# Editing a nanobody against a bacterial plasmid stabilization system protein

The nanobody covered a mostly helical surface on its target, a bacterial plasmid stabilization system protein. Along the helix, acidic and polar side chains lay among hydrophobic ones, while a phenylalanine and a histidine in strands and an arginine in a loop completed the site.

Target sequence: MTLRYLSLAKIELDQSYEFYESQKPKLGASFLREVRQGIRRIQNQPTAWTPISKRLRRCLLNKFPFGIIYQIREDEILIIAIAHLHRKPNYWENRA

Starting nanobody sequence: EVQLVESGGGLVQPGGSLRLSCAASGFTFSKRSMSWVRQAPGKGLEWVATITAFTKTIDYVDSVKGRFTISRDNAKKSLYLQMNSLRAEDTAVYYCAKYYLFLNPLVYRGQGTLVTVSS

Here is the predicted structure of the unmutated complex.
């Protein structure tokens, strides 16, 4: 099953990395490590997380206030958002 | 000291084109995602486009997709916005910005450059 990111999810990933790395050396790297671990869990067990809507699921990061919003499609897992939990709830819902 | 200086605005007729430029200094430009935002008369700030530094990802607000092109030149520490097929609704002050999605939507911006699209 292939993995694909929406452009806005990639932008969120990059900007969040830039923010954390600007706060403290290696903090952005720690953020990316947690995102990568979350992605690996999603790829291994795509249905392990409870749906947050009809077609969307959320994998929460451990040390960072973020969730990976994703969708399971026929041949792929689509990453919809790397969402900061303090933003407007469901702001990503119209992306897919 | 961070400085962002926008230029290239002006008066243009509908269907016309303009190229905006932004000169950046006071930070490591090549390591920062950069954005264009705009403010129409009597309205709040609207995100227009972003180009990231790491994955080099580009995206736009839906209303400008296919008409506007964001680009950057890291050697010149410059950000650009090519605006084609301009419409009256594109009339705004355009700002070059350092922008983080989960903070205040505008971390730092310049003075802006006015684009007026009028018959």
């Amino acid at each position: 099953m292939t993995l694909r990111y929406l452009s806005l999810a990639k932008i969120e990933l990059d900007q969040s990395y830039e923010f954390y790395e600007s706060q403290k050396p290696k903090l952005g790297a720690s953020f990316l490590r947690e995102v990568r671990q979350g992605i690996r869990r999603i790829q291994n067990q795509p249905t392990a997380w409870t749906p947050i809507s009809k077609r969307l699921r959320r994998c929460l990061l451990n040390k960072f206030p973020f969730g990976i919003i994703y969708q399971i499609r026929e041949d792929e897992i689509l990453i919809i958002a790397i969402a900061h939990l303090h933003r407007k709830p469901n702001y990503w819902e119209n992306r897919a | 000291e961070v400085q962002l200086v926008e230029s290239g605005g002006g008066l243009v007729q509908p269907g016309g084109s303009l190229r905006l430029s932004c000169a950046a200094s006071g930070f490591t430009f090549s390591k920062r995602s950069m954005s264009w935002v705009r403010q129409a008369p009597g309205k709040g700030l609207e995100w227009v486009a972003t180009i990231t530094a790491f994955t080099k990802t580009i995206d736009y607000v839906d209303s400008v997709k296919g008409r506007f092109t964001i680009s950057r030149d890291n050697a010149k520490k410059s950000l650009y916005l090519q605006m084609n097929s301009l419409r009256a609704e594109d009339t705004a002050v355009y700002y070059c910005a350092k922008y983080y999605l989960f903070l205040n939507p505008l971390v730092y911006r310049g003075q802006g450059t006015l684009v007026t699209v009028s018959s």

All structures and outcomes here were computed, not measured in an assay. Residues are numbered sequentially along each chain, without an antibody numbering scheme. Every edit was made in the binder, and each design was compared with the parent sequence, meaning the best one up to that point.

In the starting model, the binder's CDR1 loop hydrogen-bonded to target E18 through S33. CDR2 lay along the target helix from S7 to D14, and CDR3 covered the region around target Q15 and F19.

## Design 1: R32N, F54D and P105R

This form of the binder was predicted to grip the target far less tightly. Binder F54 had rested against target D14, R32 had grazed target E18 and S22, and P105 had lacked a stable partner. The variant could not be placed reliably. An aspartate beside D14 may have caused charge repulsion, although the three edits were not separated.

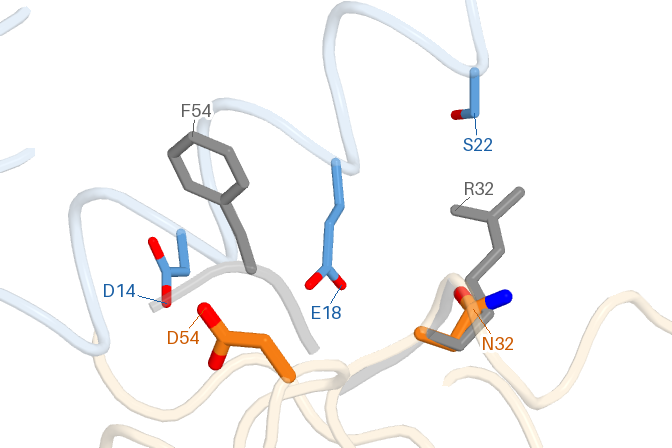
F54D and R32N overlaid on the parent pose near target D14, E18 and S22, with old side chains gray, new ones orange and target residues blue. These views use one predicted model apiece and draw its polar contacts as dashes; a bond that most other predictions lack is treated as absent in the text.

## Design 2: F54K and T57N

This pair led to a large loss of predicted affinity. Binder F54 had touched target D14, and T57 had fitted against target S7, K10 and I11. No dependable binding arrangement emerged afterward. Lysine might seem a natural partner for D14, but both edits added polarity where nonpolar packing may have mattered more.

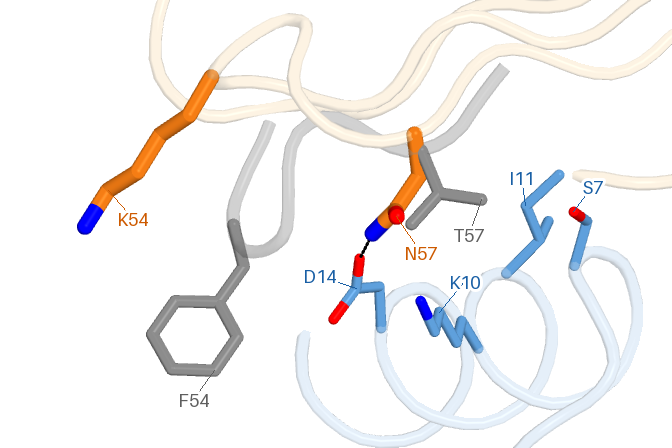
T57N and F54K with target S7, K10, I11 and D14.

## Design 3: T50F and T52D

The prediction flagged affinity as sharply down for T50F with T52D. Both binder threonines had leaned on target I11, and T52 had also hydrogen-bonded to target D14. The new complex was uncertain. Phenylalanine may have crowded I11, while aspartate would have offered D14 a like charge in place of a hydrogen-bond donor.

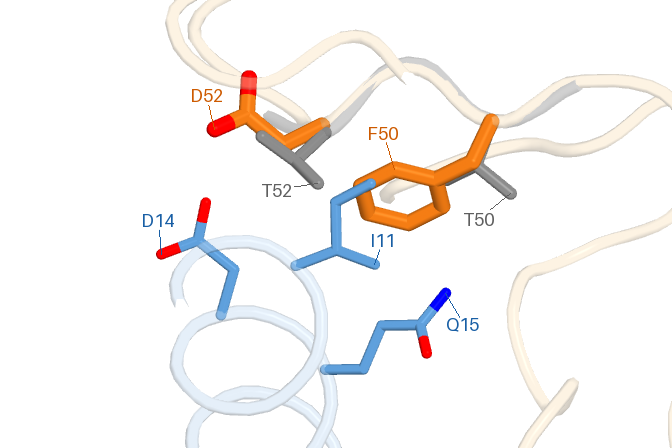
T52D and T50F superimposed on the parent pose, beside target I11, D14 and Q15.

## Design 4: Y99R and F102L

Versus the parent sequence, this design was predicted to bind worse. Binder F102 had reached target S16, F19, F66, H84 and R87, whereas leucine met E12, Q15 and R87, missing the aromatic residues. Binder R99 only brushed target Q15 and F19, and the backbone hydrogen bonds from positions 99 and 101 to Q15 disappeared. Either kind of loss could have contributed.

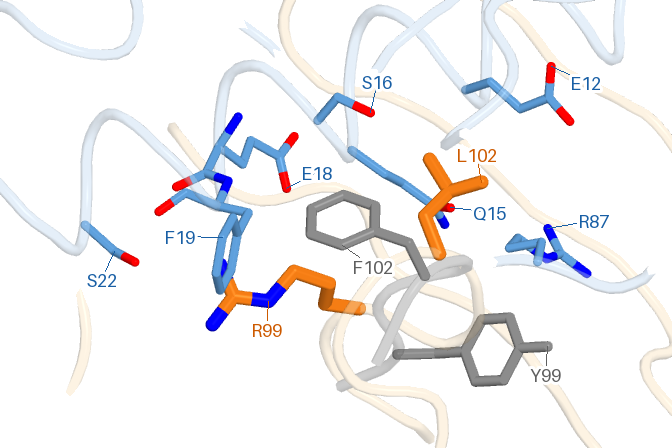
F102L and Y99R among target E12, Q15, S16, E18, F19, S22 and R87.

## Design 5: T50E and T52N

These edits greatly weakened modelled binding. They replaced the threonines that had covered target I11 and bonded to target D14, and no trustworthy pose resulted. A second, chemically different pair had now fared badly here, suggesting that this spot suited compact, branched side chains.

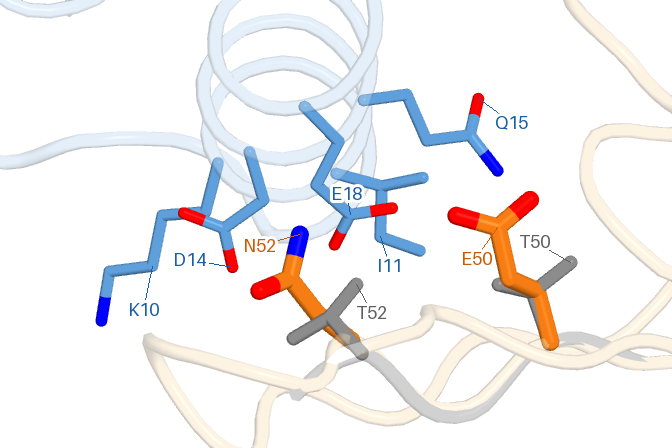
T52N and T50E laid onto the parent pose, with target K10, I11, D14, Q15 and E18.

## Design 6: I58Q and Y100F

Against the parent sequence, this variant was probably the weaker binder, according to the prediction. Binder I58 had only skimmed target S7 and I11, while Y100 had lain against target Q15, E18 and F19. Losing the tyrosine hydroxyl or the hydrophobic isoleucine might have mattered, but the new geometry was too uncertain to tell.

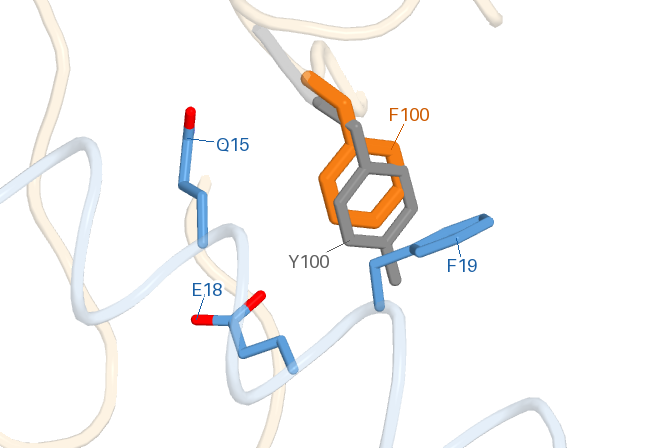
Y100F beside target Q15, E18 and F19.

## Design 7: R32N and F54I

The R32N and F54I form was predicted to grip the target more tightly. Binder position 54 shifted its packing from target D14 to Y17, whose ring plausibly suited a hydrophobic isoleucine. Binder N32 kept only a faint contact with target E18, and F102 added packing against target Q15. Neither edit was tested alone, and both entered the parent sequence.

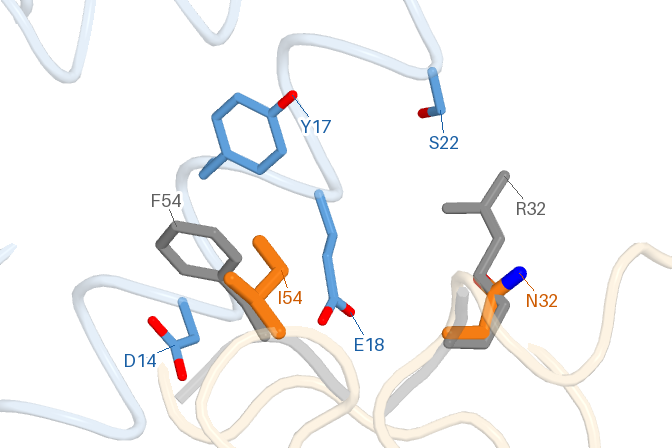
F54I and R32N with target D14, Y17, E18 and S22.

## Design 8: T50S and Y100R

These substitutions brought a steep loss in predicted affinity. Binder T50 had contacted target I11 and Y100 had contacted target Q15, but the variant had no reliable placement. Serine lacks threonine's methyl group, and arginine exchanges a flat ring for a flexible, charged chain, so either could have loosened the packing.

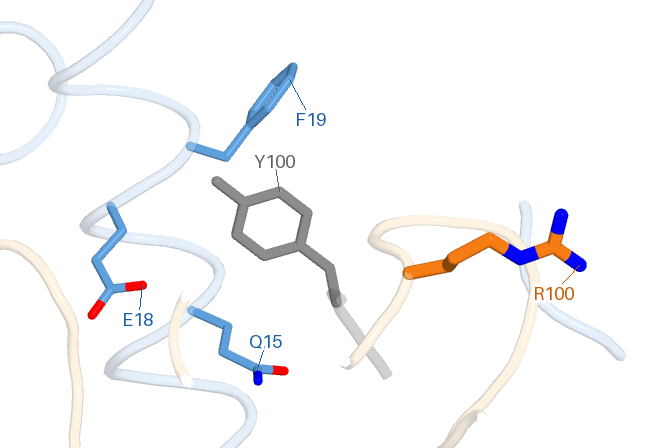
Y100R near target Q15, E18 and F19.

## Design 9: K31V and A53V

Computed affinity went up with K31V and A53V. Binder position 31 remained barely in reach of target E18. Position 53, which had also grazed E18, now made a backbone hydrogen bond to target D14, as did I54. Binder K98 gained a salt bridge with target E18 and T55 met target K10, although D59 lost its packing on target L8, and F102 on target Q15. A small resettling of the loops may explain the gain. Both edits were carried forward.

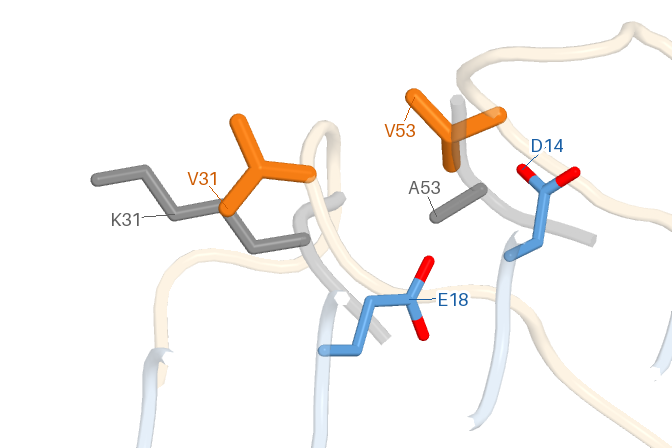
A53V and K31V with target D14 and E18.

## Design 10: T52V and Y99H

Compared with the parent sequence, this design was expected to bind far worse. Binder T52 had sat against target I11 and D14, and the Y99 backbone had bonded to target Q15. The new contacts could not be established. Valine keeps threonine's shape without its hydroxyl, hinting that this group mattered, but histidine at 99 could also have been responsible.

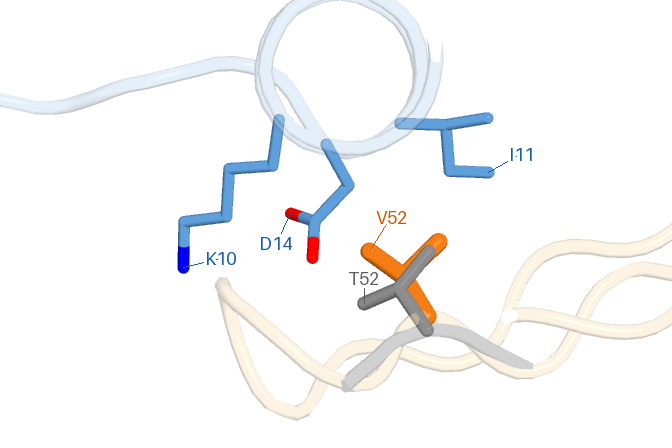
T52V overlaid on the parent pose, near target K10, I11 and D14.

## Design 11: V31K and P105R

Together, these edits strengthened predicted binding. The restored binder K31 scarcely touched target E18, and R105 made a glancing contact with target F19 that proline had lacked. Elsewhere, binder D59 regained target L8 and F102 added target E12 and Q15. The backbone bonds from V53 and I54 to target D14 vanished, as did T55's packing on target K10. These exchanges did not clearly explain the gain. The design became the parent sequence.

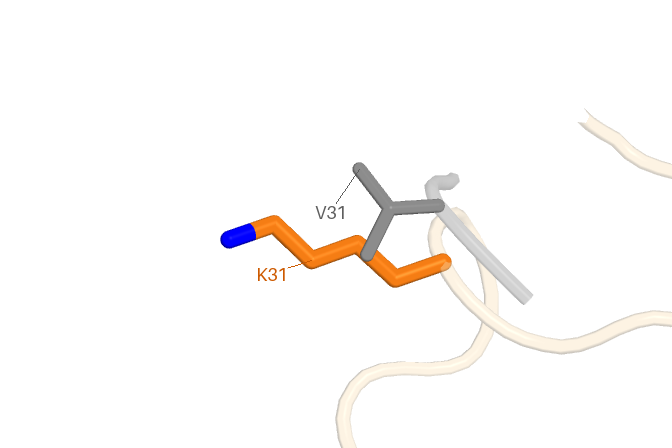
V31K, with no target residue close enough to be drawn.

## Design 12: V53A, K56G and R105Q

Versus the parent sequence, this variant was modelled as probably the stronger binder. All three old side chains had made only marginal contacts. Afterward, binder A53 grazed target E18, while G56 and Q105 had no lasting partner. Binder I54 added packing on target D14, but T55 lost its backbone bond to that residue and L103 left target F19. Glycine may have let CDR2 bend more comfortably, though the contacts did not settle the cause. All three edits were kept.

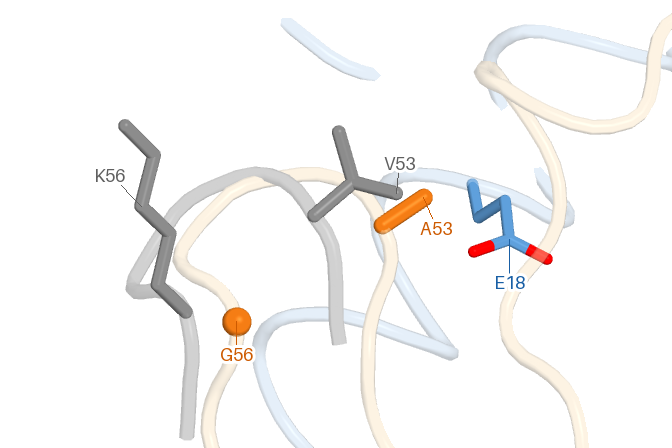
V53A and K56G with target E18.

## Design 13: I54D and Q105R

This form was predicted to hold the target far less tightly. Binder I54 had spanned target D14 and Y17, whereas Q105 had made no consistent contact. No convincing pose was found for the variant. Because R105 had appeared in an improved design, aspartate was the likelier cause, removing hydrophobic surface and putting negative charge near D14, as in design 1.

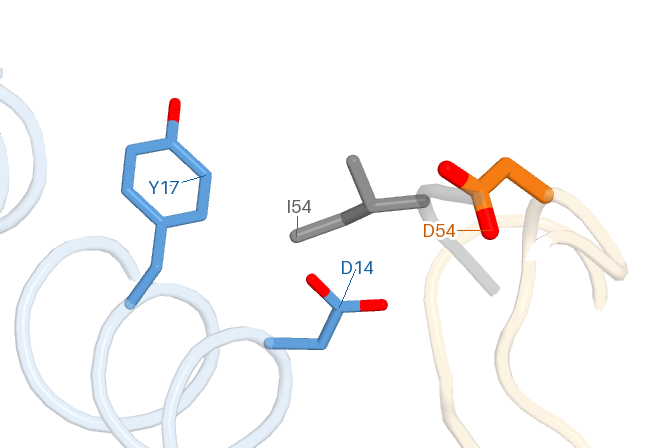
I54D superimposed on the parent pose, beside target D14 and Y17.

## Design 14: N32R and F102N

This pair produced a loss of predicted affinity. Binder position 32 barely reached target E18 in either form. F102 had nestled among target E12, Q15, S16, F19, F66 and H84, with a backbone bond to Q15. Asparagine retained E12 and hydrogen-bonded to target S16 and the backbone of target I82, while binder T55 shifted its packing from target D14 to K10. The new bonds apparently did not compensate for the ring's broad contact.

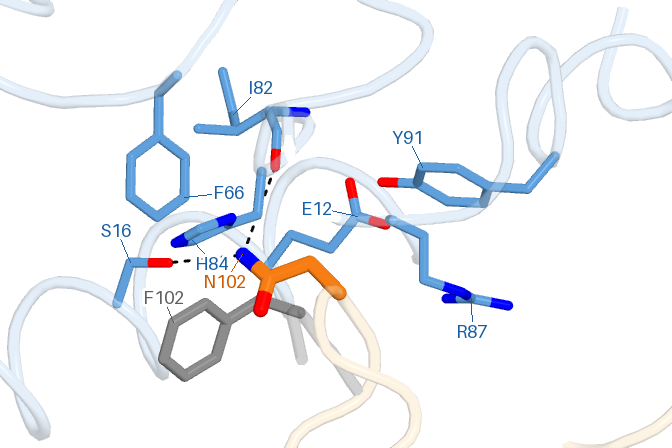
F102N among target E12, S16, F66, I82, H84, R87 and Y91.

## Design 15: Y99T and F102P

Computed affinity dropped sharply with Y99T and F102P. Binder T99 preserved the backbone bond to target Q15. P102 made a backbone bond to target R87 but, of phenylalanine's partners, kept only target E12. Nearby, binder Y100 moved from target Q15 to E18, and T55 and L101 lost packing on target D14 and I11, respectively. The missing ring at 102 was again a plausible cause, perhaps compounded by proline's rigidity or the smaller residue at 99.

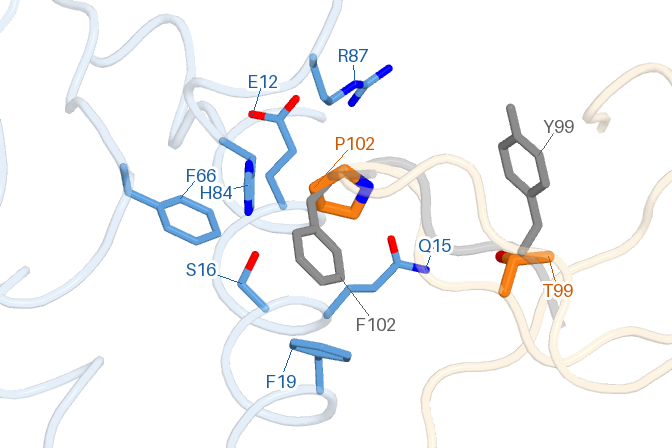
F102P and Y99T with target E12, Q15, S16, F19, F66, H84 and R87.

## Design 16: I54F and L101I

Versus the parent sequence, this design was predicted to bind about equally well. Binder I101 reproduced leucine's packing on target I11 and its backbone bonds to target Q15 and R87. Binder F54 kept target D14 but lost Y17. Both positions seemed to tolerate these hydrophobic swaps, although opposing effects could have cancelled. The parent sequence stayed unchanged.

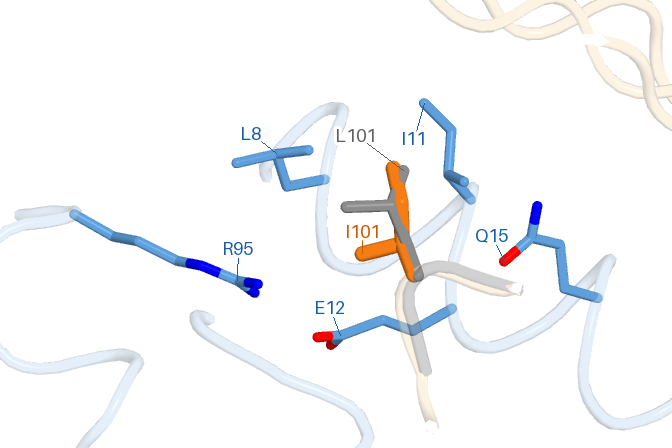
L101I near target L8, I11, E12, Q15 and R95.

## What this target wanted from a binder

Design 12 was the best overall, with far better predicted binding than the start and a confidently modelled interface. It carried R32N, F54I, K56G and P105Q, as positions 31 and 53 had returned to their starting residues.

Final nanobody sequence: EVQLVESGGGLVQPGGSLRLSCAASGFTFSKNSMSWVRQAPGKGLEWVATITAITGTIDYVDSVKGRFTISRDNAKKSLYLQMNSLRAEDTAVYYCAKYYLFLNQLVYRGQGTLVTVSS

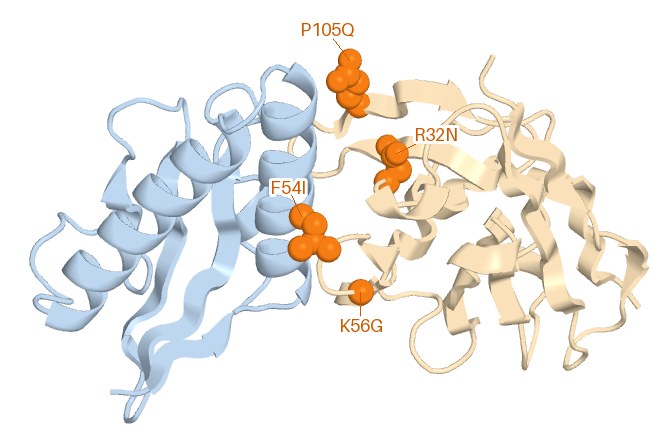
The whole final complex, with the target pale blue, the binder pale orange and side chains that differ from the start as orange spheres.

Because edits came in groups, preferences at single positions remain inferences. In CDR2, the predictions favored threonines at 50, 52 and 57 around target I11, with T52 and T55 hydrogen-bonding to target D14. At binder position 54, they favored a hydrophobic side chain, isoleucine or phenylalanine, near target D14 and Y17. Target E18 was held by hydrogen bonds from binder S33 and a salt bridge from binder K98.

In CDR3, they favored tyrosines at 99 and 100, leucine or isoleucine at 101, and backbone hydrogen bonds to target Q15. Binder position 102 was best served by phenylalanine, reaching target F19, F66 and H84. The predictions argued against placing a charge at binder position 54, replacing the threonines around target I11, or giving up the aromatic ring at binder position 102.